The binder covered a largely helical surface on a bacterial phage-related protein, where hydrophobic side chains lay among charged ones, with strands and loops at the margins. Nothing was measured: the structures and all effects on binding are a model's predictions.

The target sequence was: MLVIRNIRADSLTNVPKKVQSDKGDVFIKQFKLNCVFYRQASGDEPVRAWLKALKPESDKKIVGADILAVQWGWPLGLPLVDHLGGGLWEIRSKLENRIARVLFALEKGEMVLLHGFIKKTQKTPQRELEVAKDRLSKLRGSK

The starting design, a helical minibinder of 91 residues, was: DRWLRELQRDSLVGLVEEVQRYVERARSAGVDPARLQEFHAEIEIMRRRGSASAAQLRRARELARELIRQAEREGLEVVKQRLEIILLALQ

This is the structural model for those sequences.
Amino acid sequence: MLVIRNIRADSLTNVPKKVQSDKGDVFIKQFKLNCVFYRQASGDEPVRAWLKALKPESDKKIVGADILAVQWGWPLGLPLVDHLGGGLWEIRSKLENRIARVLFALEKGEMVLLHGFIKKTQKTPQRELEVAKDRLSKLRGSK
Amino acid sequence: DRWLRELQRDSLVGLVEEVQRYVERARSAGVDPARLQEFHAEIEIMRRRGSASAAQLRRARELARELIRQAEREGLEVVKQRLEIILLALQ
């Protein structure tokens, strides 16, 4: 694992140097999108909790890698990302024995992770879409 | 977000390592372990430096495409899909 430090990123070709955190930049390309978790009024972050609970660890890493690929390569389309309309996008992760979906929105240049679930059918169930739409509505109308 | 960044910092290198484990479990001689190790090394160098020269990108893309063809021939669909995601990130 590469340890992120306060490494001067301006020694890298054509990499904007906006983020100088205590972890520093050590990656191949600057992200096209910052990624954040949707946070409920309670402080809970449902996608973070879902990812942390996701088993086996190899499936969790697959989802993490797919999120990273979207951050690096945006804009993207099928087969990895589908545009659902209404400002919603879907990351389509093929796990070892299952299919996962992560629904997200783009808000002010950030990829906001709204909802994650394991898919039992080939279509995204309407219920899962409603969860994400509700969260997006709350995000846009937050006080 | 520190937790997400740590998960993702290792994701592409970790994805290559997952491919290595899949190939090993499948006992596939058709996906060349030396090429896969070379690919791992290239991705690791890019991760450490945070950048890549045109020559490094070209080599990494060539390795990815070769490994994808091998995985397809061997019927290793998960391996193929993972390598295709990495190739996309190298464009």

The binder's first helix made most of the contacts. At its beginning, Asp1 formed a salt bridge with target Arg48, and Trp3 and Leu4 gathered around target Phe37. Further along, binder Leu7, Gln8, Ser11, Leu12 and Leu15 followed the target helix that runs from Lys61 to Trp72. The binder's fourth helix reached target Ile62, Trp72 and Leu76. Each design below carried one swap and was compared with the template, meaning the best design up to that point.

R5Q, in the binder's first helix, was predicted to be tolerated, with no gain. Neither arginine nor glutamine held a steady contact with the target, so although the pose moved, removing the charge broke no lasting interaction at this position. The starting design remained the template.

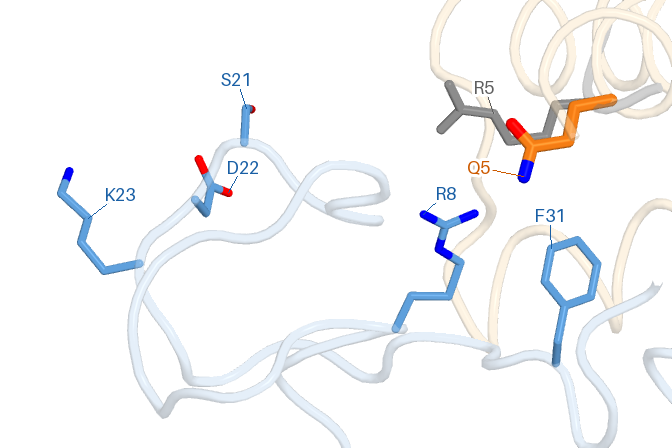
R5Q, with the old side chain in gray, the new one in orange, and target residues including Ser21, Asp22 and Lys23 in blue. The close-ups each come from a single predicted structure, whose polar contacts are dashed; the description keeps to bonds found in a majority of the models.

L4F, one residue earlier, scored level with the template and was not kept. Phenylalanine lay against target Cys35 and Phe37 just as leucine had, suggesting that this patch accepts either hydrophobic shape. As the binder shifted, its Ile85 met target Leu80 and its Asp1 left target Phe37.

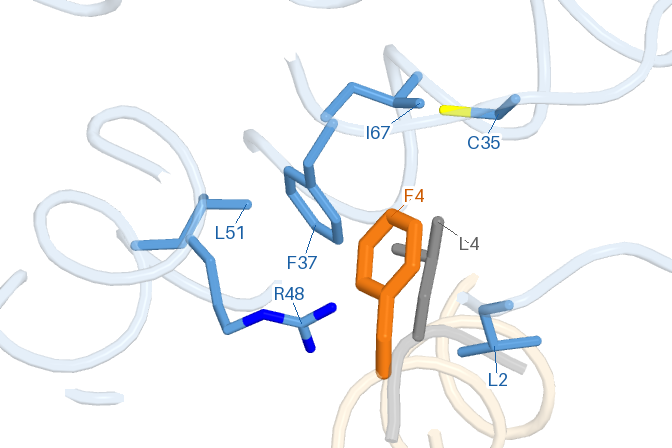
L4F among target residues including Cys35, Phe37 and Leu51.

L12K, midway along the first helix, brought a large predicted loss. Leucine had rested on target Leu68 and Trp72, whereas the lysine design could not be placed on the target with confidence. The likely cause was the cost of pressing a charge against a hydrophobic patch, though there was no reliable structure to check this against.

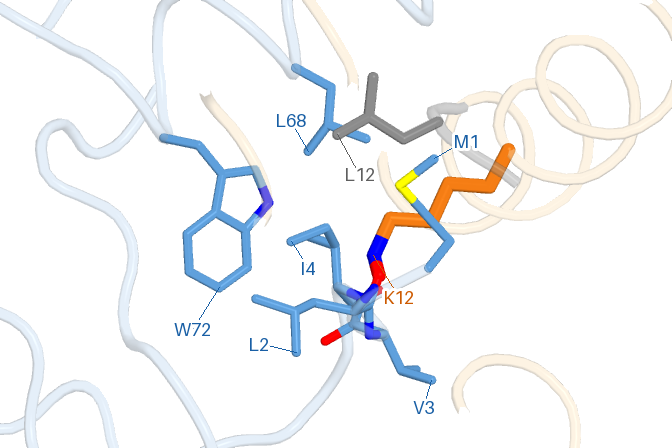
L12K with target residues including Leu68 and Trp72.

With L12M at the same position, predicted binding was about unchanged. Methionine kept the contact with target Trp72 but gave up Leu68, and in the adjusted pose binder Arg82 formed a salt bridge with target Asp66. Taken with the lysine result, this suggested that a nonpolar side chain mattered more here than its exact shape. Leucine stayed.

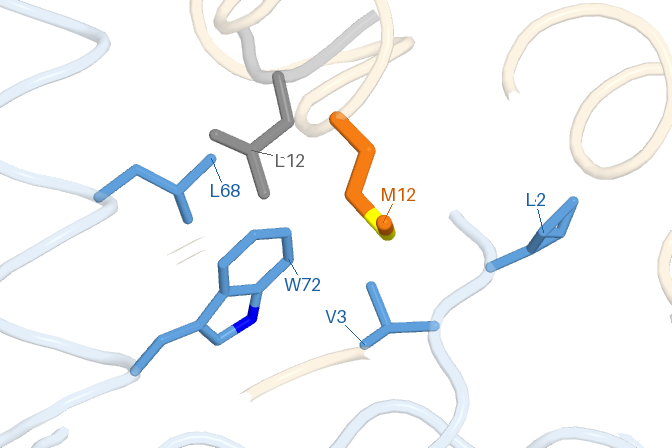
L12M with target Leu2, Val3, Leu68 and Trp72.

R9L, also in the first helix, was predicted to bind neither better nor worse, and was set aside. Arginine had no persistent partner on the target in this template, and leucine found no hydrophobic surface to settle on when the pose moved.

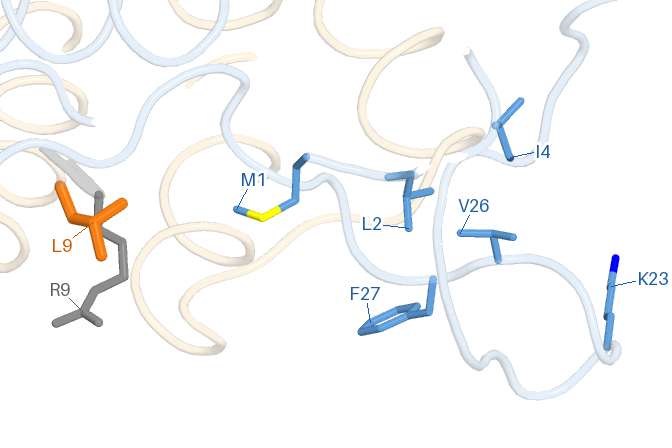
R9L with target residues including Met1, Leu2 and Ile4.

I85N, in the binder's fourth helix, was predicted to bind more tightly. Isoleucine had only grazed target Asp66 and Ala69; asparagine, in a shifted pose, made a hydrogen bond to Asp66. An amide can donate a hydrogen bond to a carboxylate where a hydrocarbon offers nothing, and this better match probably explained the gain. This design became the template.

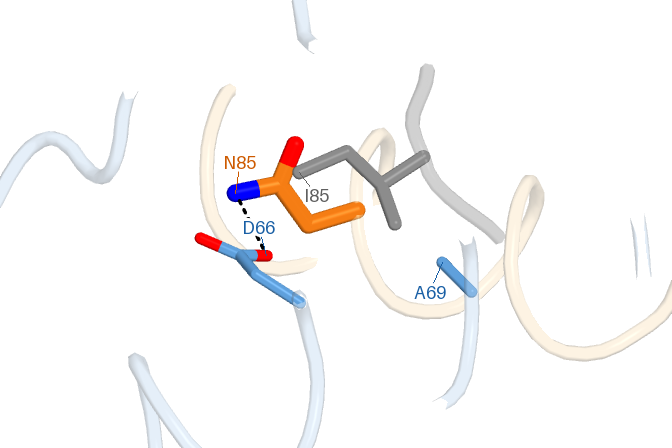
I85N beside target Asp66 and Ala69.

A54N, in the third helix, scored about the same as the new template. Alanine had no stable hold on the target, and after the pose shifted asparagine merely brushed target Val26. The added amide found no hydrogen-bonding partner across the interface, and alanine was retained.

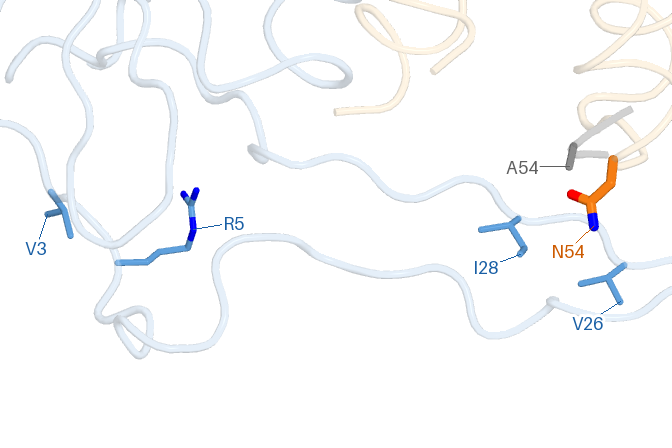
A54N with target Val3, Arg5, Val26 and Ile28.

L15F, back in the first helix, was predicted to bind more weakly. Leucine had touched target Lys61, Ile62 and Ala65; phenylalanine kept the latter two but lost Lys61 as the binder moved. A rigid ring may have been too bulky for a place where the two helices ran close together.

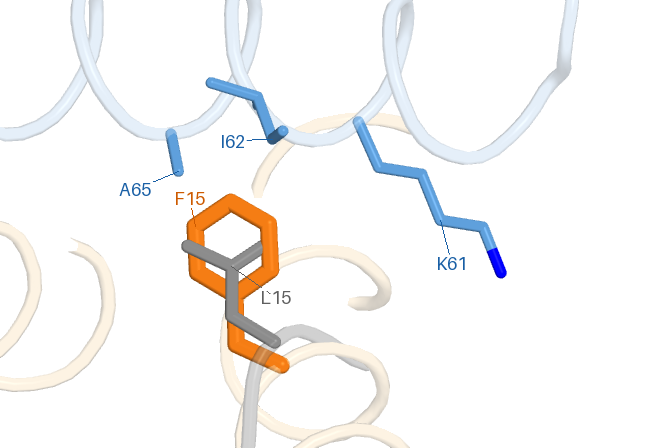
L15F facing target Lys61, Ile62 and Ala65.

R5I scored below the template. Neither side chain engaged the target consistently, so direct contacts did not explain the loss, although the pose changed. Since glutamine had been tolerated here, one possibility is that a hydrophobic, beta-branched residue suited this part of the first helix less well than a flexible polar one.

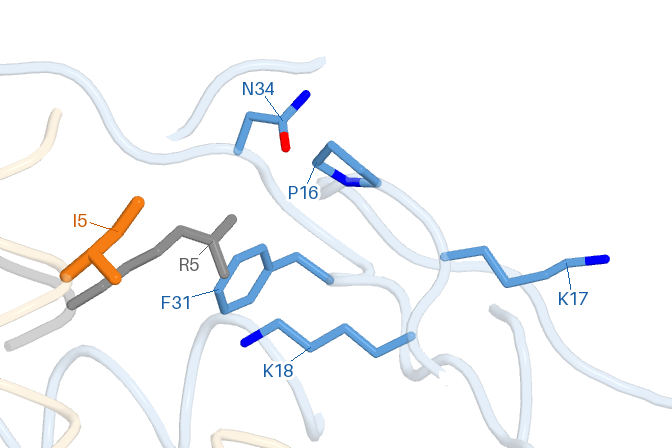
R5I with target residues including Pro16, Lys17 and Lys18.

Q91H, at the binder's C terminus, made no appreciable difference to predicted binding. Glutamine had made a backbone hydrogen bond to target Lys29, while histidine only skimmed target Trp72. The repositioned binder brought its Leu7 onto target Leu51 and its Asn85 onto target Leu80, perhaps offsetting the lost bond. The swap was not carried forward.

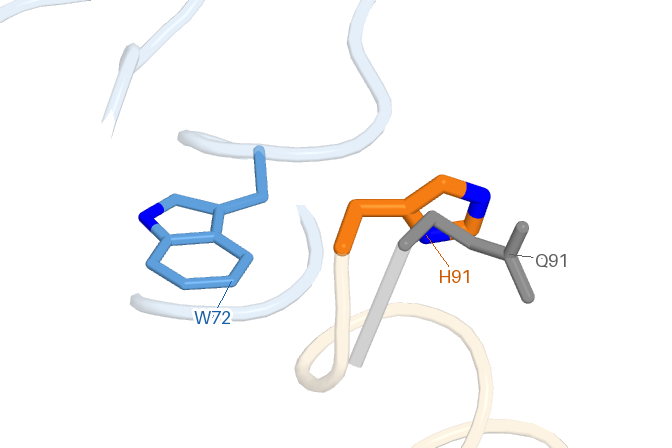
Q91H near target Trp72, with the old binder laid onto the new pose.

Y22R, toward the far end of the first helix, gave a predicted gain. Tyrosine had no steady contact in this template, and arginine only just reached target Leu95 and Glu96. The pose changed, however: neighbouring binder Arg21 formed a salt bridge with Glu96, binder Leu7 met target Leu51, and binder Leu88 replaced Ala89 against target Ala69. Extra positive charge near an acidic loop residue plausibly helped, though the effect may have been indirect. Arg22 joined Asn85 in the template.

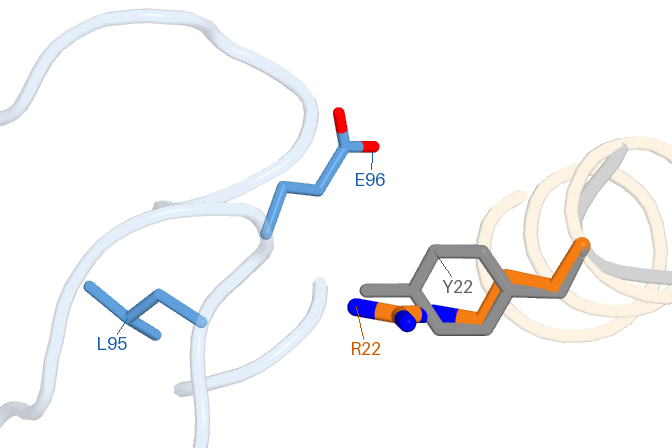
Y22R near target Leu95 and Glu96, with the old binder superimposed on the new pose.

Q8M, in the first helix, was predicted to be damaging. Glutamine had lain against target Gly64 and Leu68 while hydrogen bonding to the Gly64 backbone and to Gln71. Methionine touched target Ile67 and Leu68 but could not replace those bonds, and binder Arg21 lost its salt bridge. The site seemed to need the amide as well as a side chain of that length.

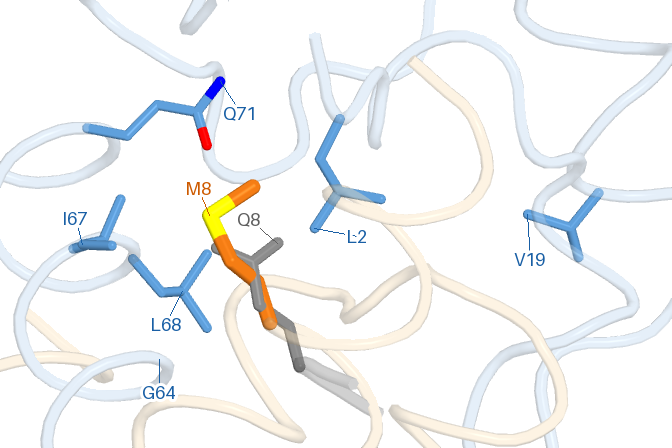
Q8M among target residues including Gly64, Ile67, Leu68 and Gln71.

The R9N design was predicted to bind worse. In this template binder Arg9 leaned on target Met1, a contact that asparagine did not maintain, and the move also separated binder Leu7 from target Leu51 and binder Arg21 from target Glu96. Leucine had been tolerated on an earlier template, so the charge was probably not essential; asparagine's short reach or its weak tendency to form helices would fit both results.

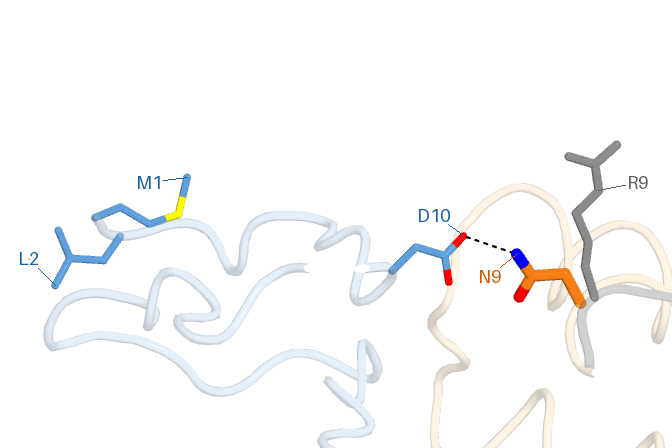
R9N with target Met1, Leu2 and Asp10.

L15A produced a large predicted gain. Leucine had pressed on target Ile62 and Ala65, whereas alanine scarcely touched Ala65, so the benefit apparently arose elsewhere. In the new pose, binder Ser11 met target Gly64, binder Arg22 hydrogen bonded to the backbone of target Leu95, and binder Ser51 reached target Lys18, although binder Leu7 left target Leu51. With phenylalanine scoring below leucine and alanine far above it, the simplest reading was that bulk here kept the binder from seating well. Ala15 was carried into the template.

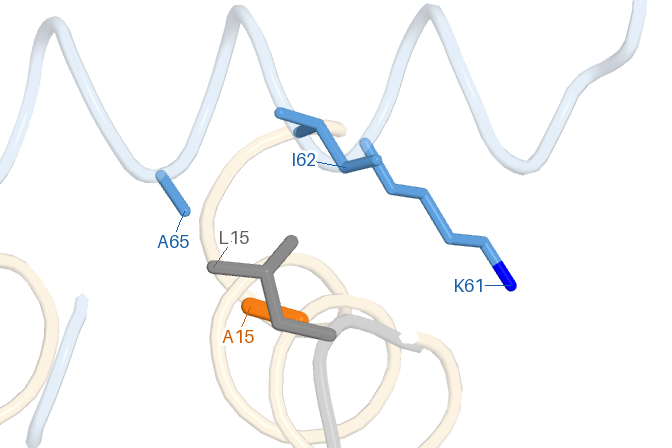
L15A facing target Lys61, Ile62 and Ala65.

L4F, tried again on this template, was once more predicted to be neutral. Both side chains contacted target Cys35 and Phe37, but with the ring present, binder Asp1 and Trp3 lost touch with Phe37, and binder Gln8 lost its bond to the target Gly64 backbone. The larger residue offered no net benefit, and leucine stayed.

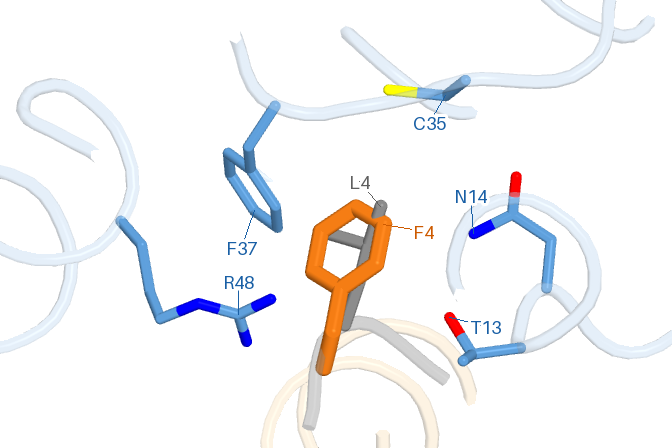
L4F with target residues including Asn14, Cys35 and Phe37.

A54E scored on a par with the template and was not adopted. Binder Ala54 by now shared a backbone-to-backbone hydrogen bond with target Gln20, which glutamate preserved. Glutamate also lay against target Ser21 and Phe27 and bonded to the backbone of Asp22, but repulsion from that aspartate's nearby negative charge may have cancelled the benefit.

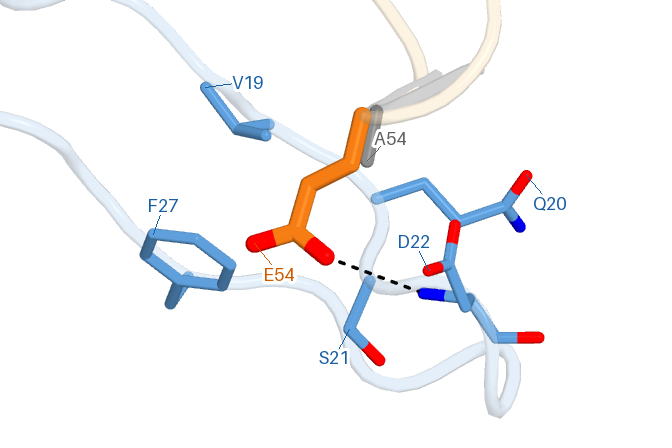
A54E beside target residues including Gln20, Ser21, Asp22 and Phe27.

S11D, in the first helix, was predicted to bind far more weakly. Serine had nestled against target Lys61, Gly64 and Ala65, with a hydrogen bond to the Lys61 backbone. No trustworthy pose emerged for the aspartate design. Presumably this close approach had no room for a larger, charged group, which also could not donate a hydrogen bond as the hydroxyl could.

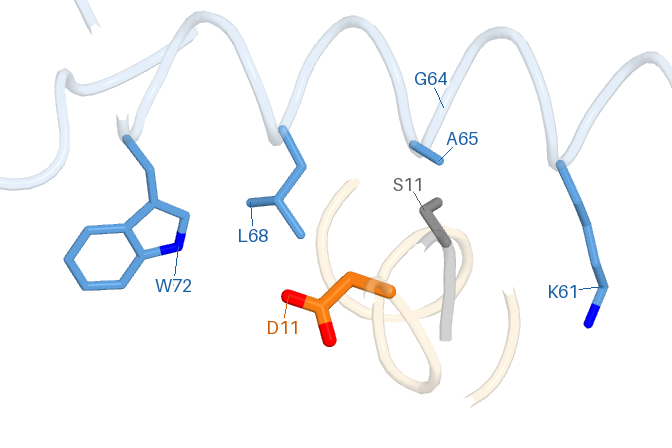
S11D with target residues including Lys61, Gly64 and Ala65.

W3F, at the start of the first helix, was predicted to be tolerated without improving on the template. Phenylalanine contacted target Phe37, Arg48, Leu51 and Lys52 just as tryptophan had, so the smaller aromatic ring appeared sufficient. Elsewhere, binder Leu7 picked up target Gly64 and binder Leu57 left target Lys17. Tryptophan was retained.

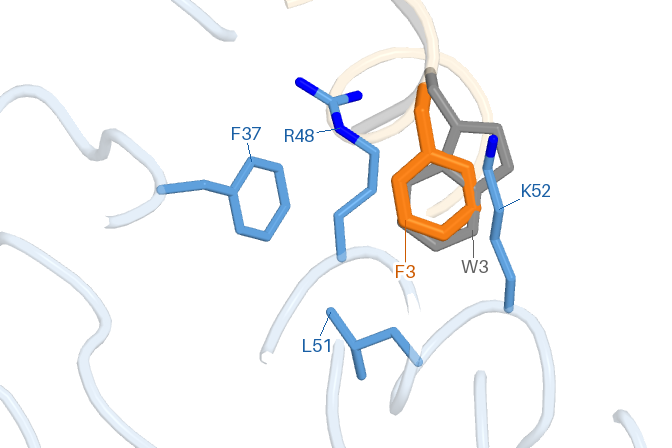
W3F among target Phe37, Arg48, Leu51 and Lys52.

The best design overall combined I85N, Y22R and L15A. It was predicted to bind far better than the start, and its interface was modelled with confidence.

Its sequence was: DRWLRELQRDSLVGAVEEVQRRVERARSAGVDPARLQEFHAEIEIMRRRGSASAAQLRRARELARELIRQAEREGLEVVKQRLENILLALQ

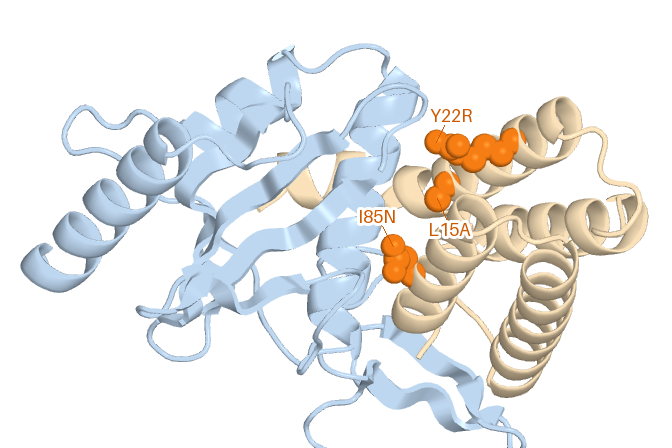
The whole final complex, with the target in pale blue, the binder in pale orange, and the side chains changed by L15A, Y22R and I85N as orange spheres.

For this target, the predictions favored a first helix seated closely against target Lys61, Gly64 and Ala65, with small binder residues facing it: serine at 11 and alanine at 15. Beside these, glutamine at binder position 8 supplied hydrogen bonds to target Gly64 and Gln71. The hydrophobic patches allowed more freedom, accepting tryptophan or phenylalanine at binder position 3, leucine or phenylalanine at 4, and leucine or methionine at 12.

Near the target's acidic residues, the predictions favored polar partners: asparagine at binder position 85 for target Asp66, and arginine at 22 beside the target loop carrying Leu95 and Glu96, where binder Arg21 made a salt bridge. Binder Ala52 and Ala54 extended the interface through backbone bonds to target Gln20, and the larger side chains tried at 54 brought no predicted advantage. The choices to avoid in the binder were above all aspartate at 11 and lysine at 12, along with bulk at 15, a hydrophobic replacement for the amide at 8, and, for less certain reasons, isoleucine at 5 and asparagine at 9.